User: Here is the target, a MarR-type helix-turn-helix protein from Pseudomonadota: MPIRSKCACTRVRRAARVLTSLYDEALATTGLTIAQFALLRAVGRLETPNVSELAEEMALERSTLGRNVLVLQRMRLLDVTEGDDLRARRITMTTRAQRLVSSCLPKWEQAQRKVEARLGKEGVSTLFGLLERLEAVT

And here is the starting minibinder: NELRELIREFRQHLADFREISGLFIEELAELRRKYRRASGAERERYREDIADLRAQVRRFLIGNFRYFVRIFARFRRAARQ

In silico complex, binder last:
Amino acid sequence: MPIRSKCACTRVRRAARVLTSLYDEALATTGLTIAQFALLRAVGRLETPNVSELAEEMALERSTLGRNVLVLQRMRLLDVTEGDDLRARRITMTTRAQRLVSSCLPKWEQAQRKVEARLGKEGVSTLFGLLERLEAVT
Amino acid sequence: NELRELIREFRQHLADFREISGLFIEELAELRRKYRRASGAERERYREDIADLRAQVRRFLIGNFRYFVRIFARFRRAARQ
């Protein structure tokens, strides 16, 4: 057994990087990262959100979320519409993004199954419970 | 039949591959322009964005290479029927 840090932050960050790589690999042929896929799905769930609503949903700072939206807009996966109110711009998925998200779902599910195979059903349940407790600290 | 479906699948995948590749090329070029004009913390942020995009492109290319290998094998099986 290799010696590992006892720092909870370090351990969770390492695990997050491993999981990010796993999901990014599963989505590779679509050109999306797991972060981009999650953002597109959030836009679909919220039905034409503005930047503030989307940032709250993603638990991201508005500036970080805005940069992520701009990247996806340049990739022609998001449209940002202008309204009469300059404070309220709406974000929607393009038809191309809807197609890509649909093709990503089975690949995402495959990554989910790999996590379950590694941890077991009880292991996944325990992990989620512990993460919820950690998130409640703040 | 099976061969006609494989051809249709391949055509759609190739079209998507071409389009996404073009968008990556454009985004990388844009990030490089911003990097060259930036300084300080802004320049460091663009450097990381470029590294992240290059990693995304690498996964995309490798993933598609593996897809093309698999679909070629499927074409060979279909041709034997």
């Amino acid at each position: 057994m290799p010696i590992r840090s006892k720092c909870a932050c370090t351990r969770v960050r390492r695990a997050a990087r491993v999981l990010t790589s796993l999901y990014d690999e599963a989505l590779a042929t679509t050109g999306l990262t797991i972060a981009q896929f999650a953002l597109l799905r959030a836009v679909g769930r919220l039905e034409t959100p503005n930047v503030s609503e989307l940032a709250e949903e993603m638990a991201l700072e508005r500036s970080t979320l805005g940069r992520n939206v701009l990247v996806l807009q340049r990739m022609r996966l998001l449209d940002v519409t202008e309204g009469d109110d300059l404070r309220a711009r709406r974000i929607t998925m393009t038809t191309r993004a809807q197609r890509l998200v649909s093709s990503c779902l089975p690949k995402w599910e495959q990554a989910q199954r790999k996590v379950e195979a590694r941890l077991g059903k009880e292991g996944v349940s325990t992990l989620f419970g512990l993460l919820e407790r950690l998130e409640a600290v703040t | 039949n099976e061969l006609r479906e494989l051809i249709r699948e391949f055509r759609q995948h190739l079209a998507d591959f071409r389009e996404i590749s073009g968008l990556f090329i454009e985004e990388l070029a844009e990030l490089r322009r911003k990097y060259r004009r930036a300084s300080g913390a802004e320049r460091e942020r663009y450097r990381e964005d470029i590294a992240d995009l290059r990693a995304q492109v690498r996964r995309f290319l490798i993933g598609n290479f593996r897809y093309f290998v698999r679909i070629f094998a499927r074409f060979r099986r279909a041709a034997r029927q």

What is the site like?

Reply: It centres on a target loop, Gly31 to Thr33, preceded by helical Ala28, Thr29 and Thr30. Around it lie acidic Asp24 and Glu25, polar Gln36, hydrophobic Met75 and basic Arg74 and Arg96. All structures and outcomes here are computed, not measured. Each trial is judged against the parent, the best design so far.

User: Is E27W with Q56R and G63H predicted to improve on the starting design?

Reply: No, it is a step backward. In the parent, Glu27 on helix 1 forms a salt bridge with target Arg74. On helix 2, Gln56 hydrogen-bonds to the target's Gln36 and Gly31 backbone, while Gly63 grazes target Ala28 and Thr29. The bulkier variant has no reliable pose, and no single mutation can be blamed.

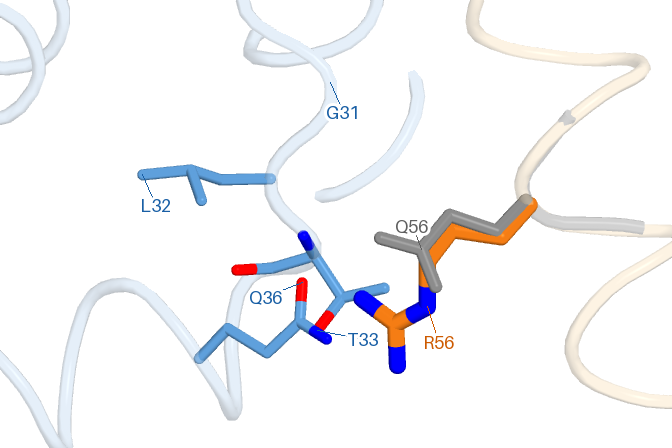
Q56R laid onto the parent's pose, with the old side chain gray, the new one orange and target Gly31, Thr33 and Gln36 blue. The close-ups each come from a single predicted structure, whose polar contacts are dashed; the text counts only contacts that most of the models share.

User: I'm worried Q56R with R59K and Y67L might wreck binding. Should I be?

Reply: Yes, binding is predicted to worsen. Besides Gln56, this replaces two more helix 2 residues: Arg59, which pairs with target Asp24, and Tyr67, which brushes target Thr29. The pose becomes uncertain, and the mutations' effects cannot be separated.

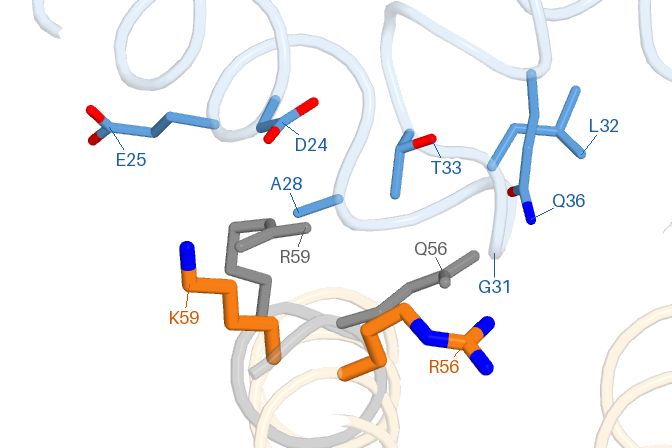
Q56R and R59K with target Asp24, Gly31, Thr33 and Gln36.

User: Should R66H be avoided?

Reply: Yes, predicted binding drops. Arg66 on helix 2 makes a salt bridge with target Glu25. No dependable pose emerges, but a shorter, mostly uncharged histidine probably cannot keep that pairing.

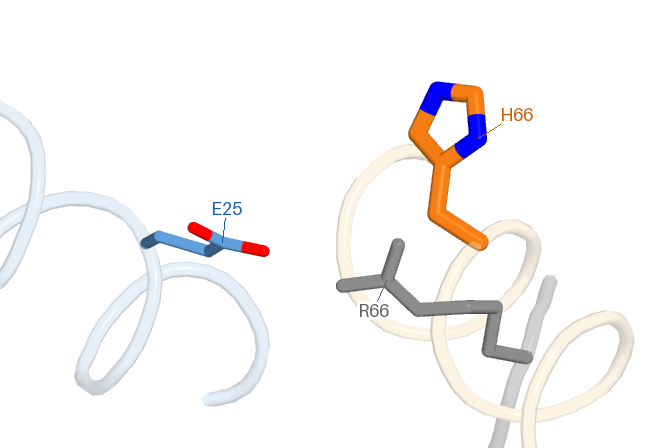
R66H with target Glu25.

User: Is H13F expected to bind more strongly than the parent?

Reply: No, more weakly. His13 on helix 1 only skims target Thr29, and the variant cannot be placed with confidence. So faint a contact explains little, though the position may prefer a polar group.

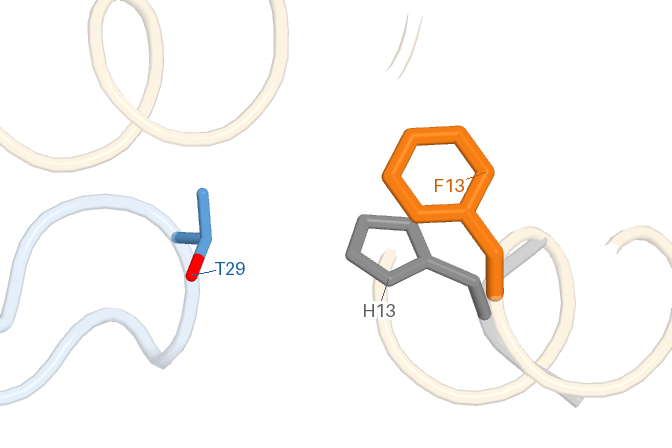
H13F laid onto the parent's pose, with target Thr29.

User: Is Q56Y alone a predicted improvement?

Reply: No, it is a setback, with no trustworthy pose. Gln56 rests against target Thr33 while its amide bonds to target Gly31 and Gln36. A rigid tyrosine ring probably cannot reproduce that arrangement.

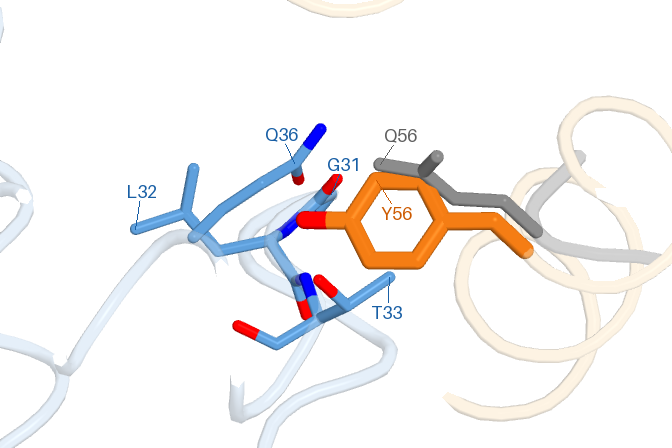
Q56Y laid onto the parent's pose, with target Gly31, Thr33 and Gln36.

User: Should I worry that I20M might hurt binding?

Reply: No, it is predicted to enhance binding greatly. Ile20 on helix 1 hardly reaches target Thr30 and Gly31, whereas methionine packs against target Met75. Its longer, flexible chain seems to reach hydrophobic surface that branched isoleucine misses. This variant becomes the parent.

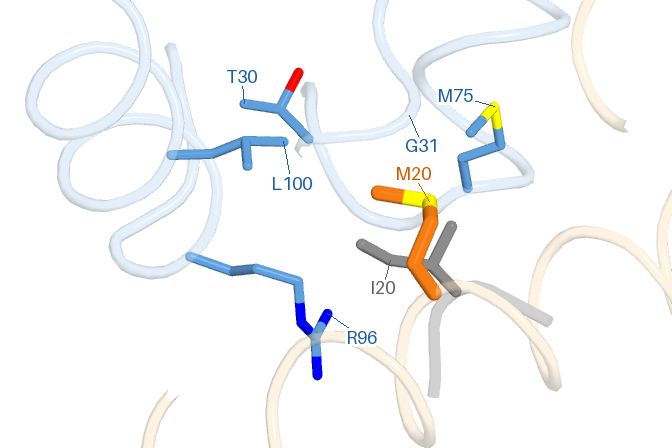
I20M with target Thr30, Gly31 and Met75.

User: Is F60G one to avoid?

Reply: Yes, predicted binding falls sharply. Phe60 on helix 2 lies across target Thr29, Thr30 and Gly31. Glycine removes that cover and may also loosen the helix, and no convincing pose remains.

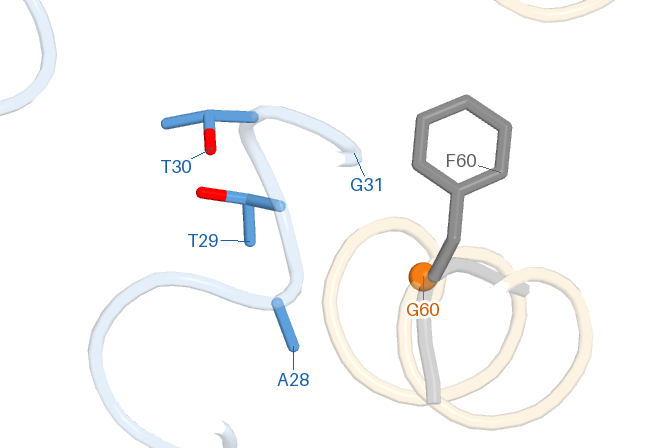
F60G with target Thr29, Thr30 and Gly31.

User: Is F72A a stronger binder in the predictions?

Reply: No, it is about equivalent. Neither phenylalanine nor alanine at this helix 2 position makes lasting contact with the target, which probably explains the indifference. The parent keeps Phe72.

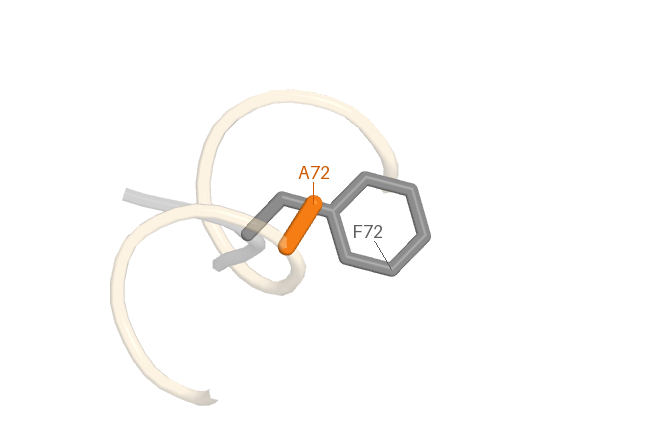
F72A, with no target residue near enough to draw.

User: Does R59K by itself improve on the parent?

Reply: No, it is a predicted step backward. Lysine keeps the salt bridge to target Asp24 but loses arginine's packing against it. Elsewhere, binder Leu23 trades target Met75 for Arg96, and binder Glu27 settles against target Arg74. Charge alone seems insufficient, so arginine's broad, flat tip may matter too.

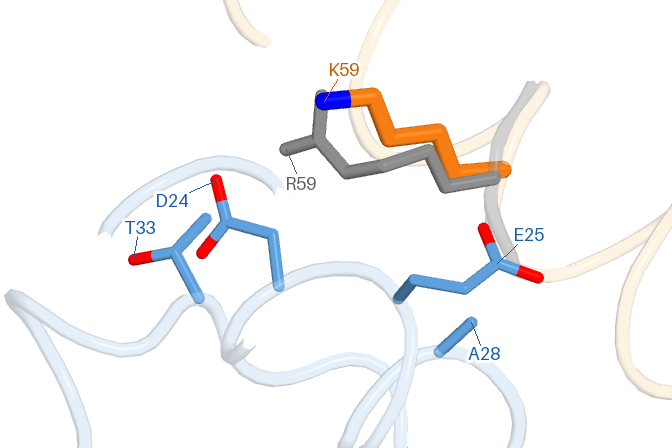
R59K with target Asp24 and Glu25.

User: Might M20F damage binding?

Reply: Yes, it is predicted to bind far more weakly. Met20 nestles against target Met75, while the phenylalanine variant finds no reliable pose. Since isoleucine also trails methionine, the position appears to need flexible reach as well as hydrophobicity.

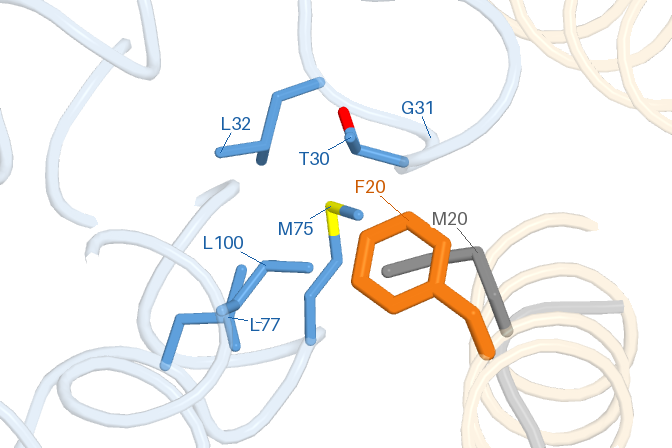
M20F with target Gly31, Met75 and Leu100.

User: Should Q56Y be avoided now that the parent carries Met20?

Reply: Yes, predicted binding drops steeply, again without a credible pose. Better packing at position 20 apparently cannot make up for losing glutamine's hydrogen bonds to target Gly31 and Gln36.

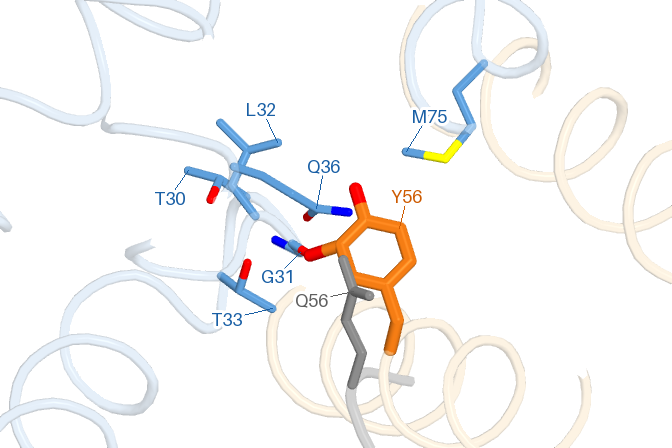
Q56Y with target Gly31, Thr33 and Gln36.

User: Is F24Y expected to bind more tightly than the parent?

Reply: No, much more weakly. Phe24 on helix 1 sits against target Gly31 and Met75. Tyrosine adds just a hydroxyl, yet the pose becomes doubtful, perhaps because that group lacks room or a polar partner.

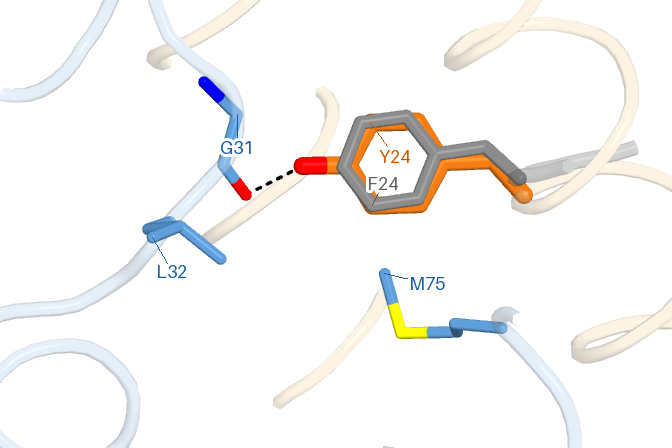
F24Y with target Gly31, Leu32 and Met75.

User: Is N64L predicted to be an improvement?

Reply: No, it is a large step backward. Asn64 on helix 2 touches target Thr29 and hydrogen-bonds to its backbone, and leucine keeps only the packing. Binder Glu19 gains a salt bridge to target Arg99, and binder Met20 meets target Gly31, but these apparently cannot replace the hydrogen bond.

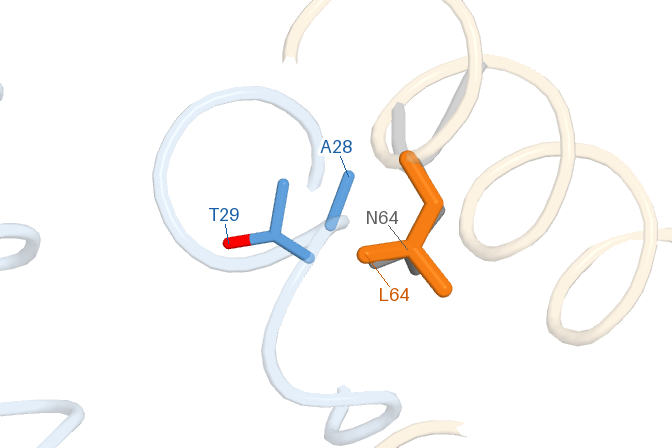
N64L with target Ala28 and Thr29.

User: I'm worried about E27D. Should I be?

Reply: Yes, binding is predicted to worsen greatly. Aspartate keeps the salt bridge to target Arg74 and even packs against it, but binder Arg59 loses its hold on target Asp24. The shorter side chain may pull the binder out of position, despite new contacts with target Thr29, Arg96 and Arg99.

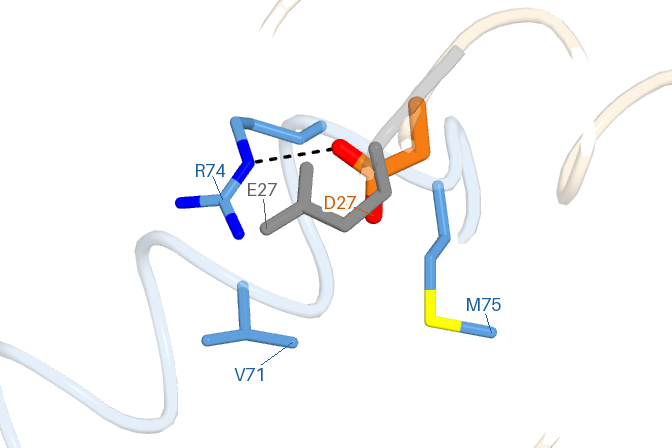
E27D with target Val71, Arg74 and Met75.

User: Should F24N be avoided?

Reply: Yes, predicted binding drops heavily. Asparagine keeps no steady contact where phenylalanine covers target Gly31 and Met75. Together with the tyrosine result, this suggests the spot wants a large, wholly nonpolar side chain.

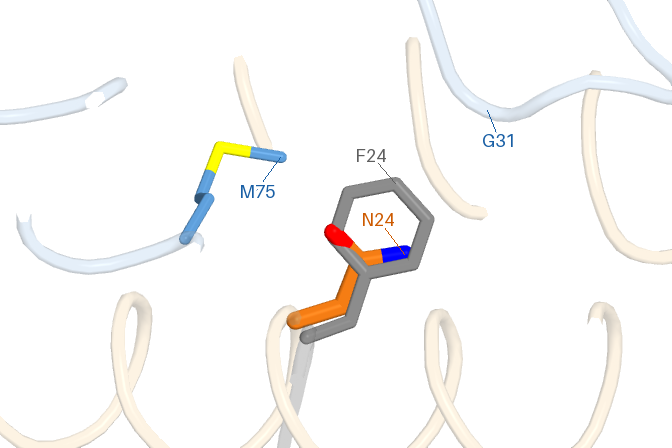
F24N with target Gly31 and Met75.

User: Is F60L a stronger predicted binder than the parent?

Reply: No, it is far weaker, and its placement is uncertain. Leucine is hydrophobic and suits a helix, yet it fares badly like glycine. The target stretch from Thr29 to Gly31 probably needs the broad face of the ring.

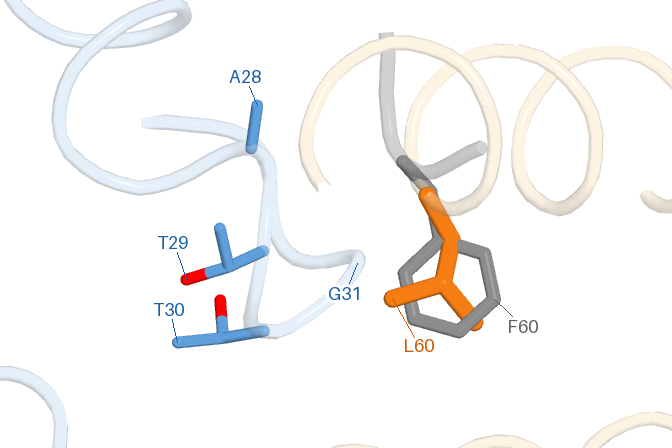
F60L with target Thr29, Thr30 and Gly31.

User: Do the predictions rate E30Y an improvement?

Reply: Yes, an improvement. Glu30 on helix 1 scarcely touches target Arg74, whereas tyrosine packs against it, as aromatic rings often do with arginine. Binder Lys34 also no longer sits close to that arginine, which may ease repulsion between like charges. The mutation joins Met20 in the new parent.

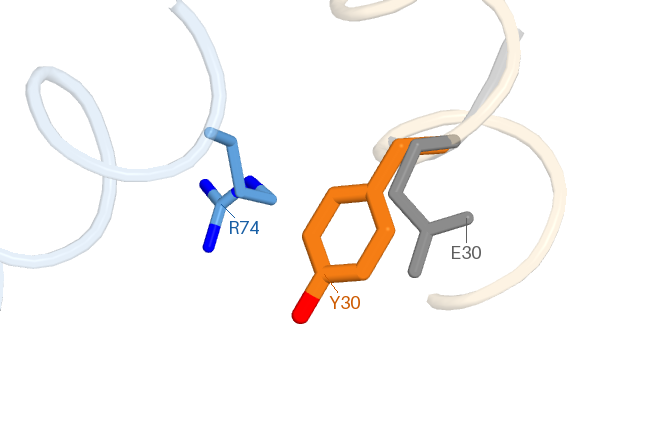
E30Y with target Arg74.

User: Could Q56M harm binding?

Reply: Yes, predicted binding is much worse. Methionine is about glutamine's size but loses the hydrogen bonds and only grazes target Gly31, Thr33 and Gln36. Binder Met20 also leaves target Met75, and binder Arg59 loses its salt bridge, despite added packing on target Arg74 and Arg96. Every replacement at position 56 suggests that the amide matters.

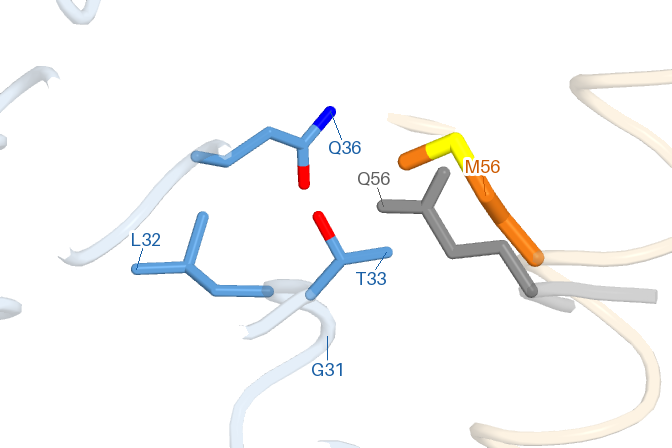
Q56M with target Gly31, Thr33 and Gln36.

User: Should H13Q with D16N and G63A be avoided?

Reply: No, the combination boosts predicted binding and becomes the parent. His13 and Gly63 only brush target Thr29, and Asp16 has no steady contact. Now, on helix 1, Gln13 hydrogen-bonds to the backbone of target Thr29, and Asn16 to that of Thr29 and Thr30. Ala63 packs against target Ala28 and Thr29, while binder Met20 shifts from target Met75 to Gly31. Amides suit exposed backbone, and a methyl can fill a small gap, but no mutation can be credited alone.

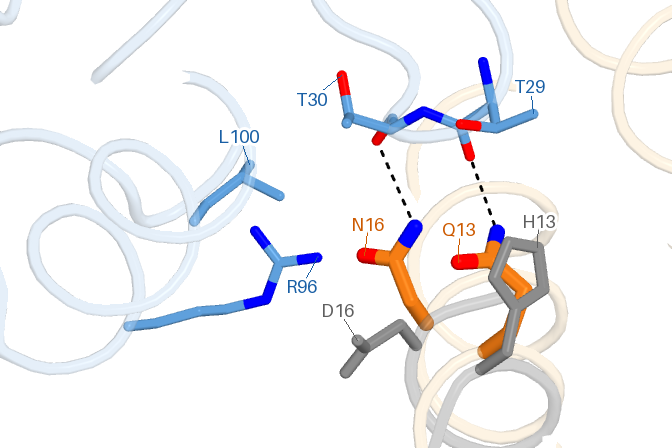
H13Q and D16N with target Thr29 and Thr30.

User: Which design is best overall?

Reply: The one carrying H13Q, D16N, I20M, E30Y and G63A. It has a confident modelled interface and is predicted to bind far better than the start.

Its sequence is: NELRELIREFRQQLANFREMSGLFIEELAYLRRKYRRASGAERERYREDIADLRAQVRRFLIANFRYFVRIFARFRRAARQ

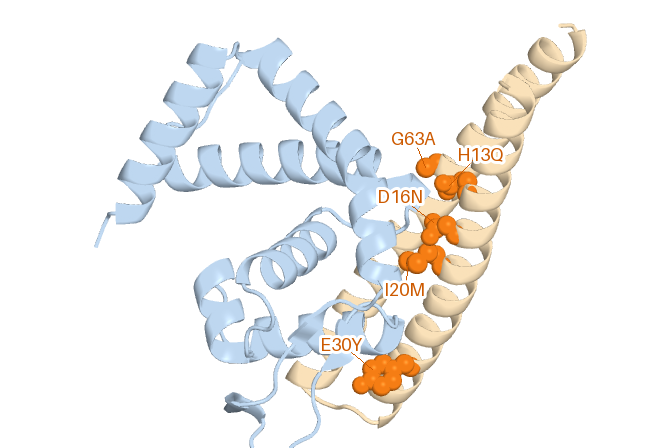
The final complex, with the target pale blue, the binder pale orange and side chains that differ from the start as orange spheres.

User: What does this target want from a binder?

Reply: The predictions favor nonpolar cover around target Gly31 and Met75, from phenylalanines at binder positions 24 and 60 and a flexible methionine at 20. They favor amides facing the target backbone from Thr29 to Gly31, above all Gln56 and Asn64. Gln13, Asn16 and the small Ala63 are supported only as a group.

At the edges, they favor binder Arg59 against target Asp24, and binder Glu27 and Tyr30 against target Arg74. Binder Arg66 is worth keeping, although its salt bridge is absent from the final model.

They disfavor polar groups at binder position 24, smaller residues at 60, phenylalanine at 13 or 20, and giving up the amides at 56 or 64. Even the charge-preserving mutations E27D and R59K weaken predicted binding, so length and shape appear to matter alongside charge.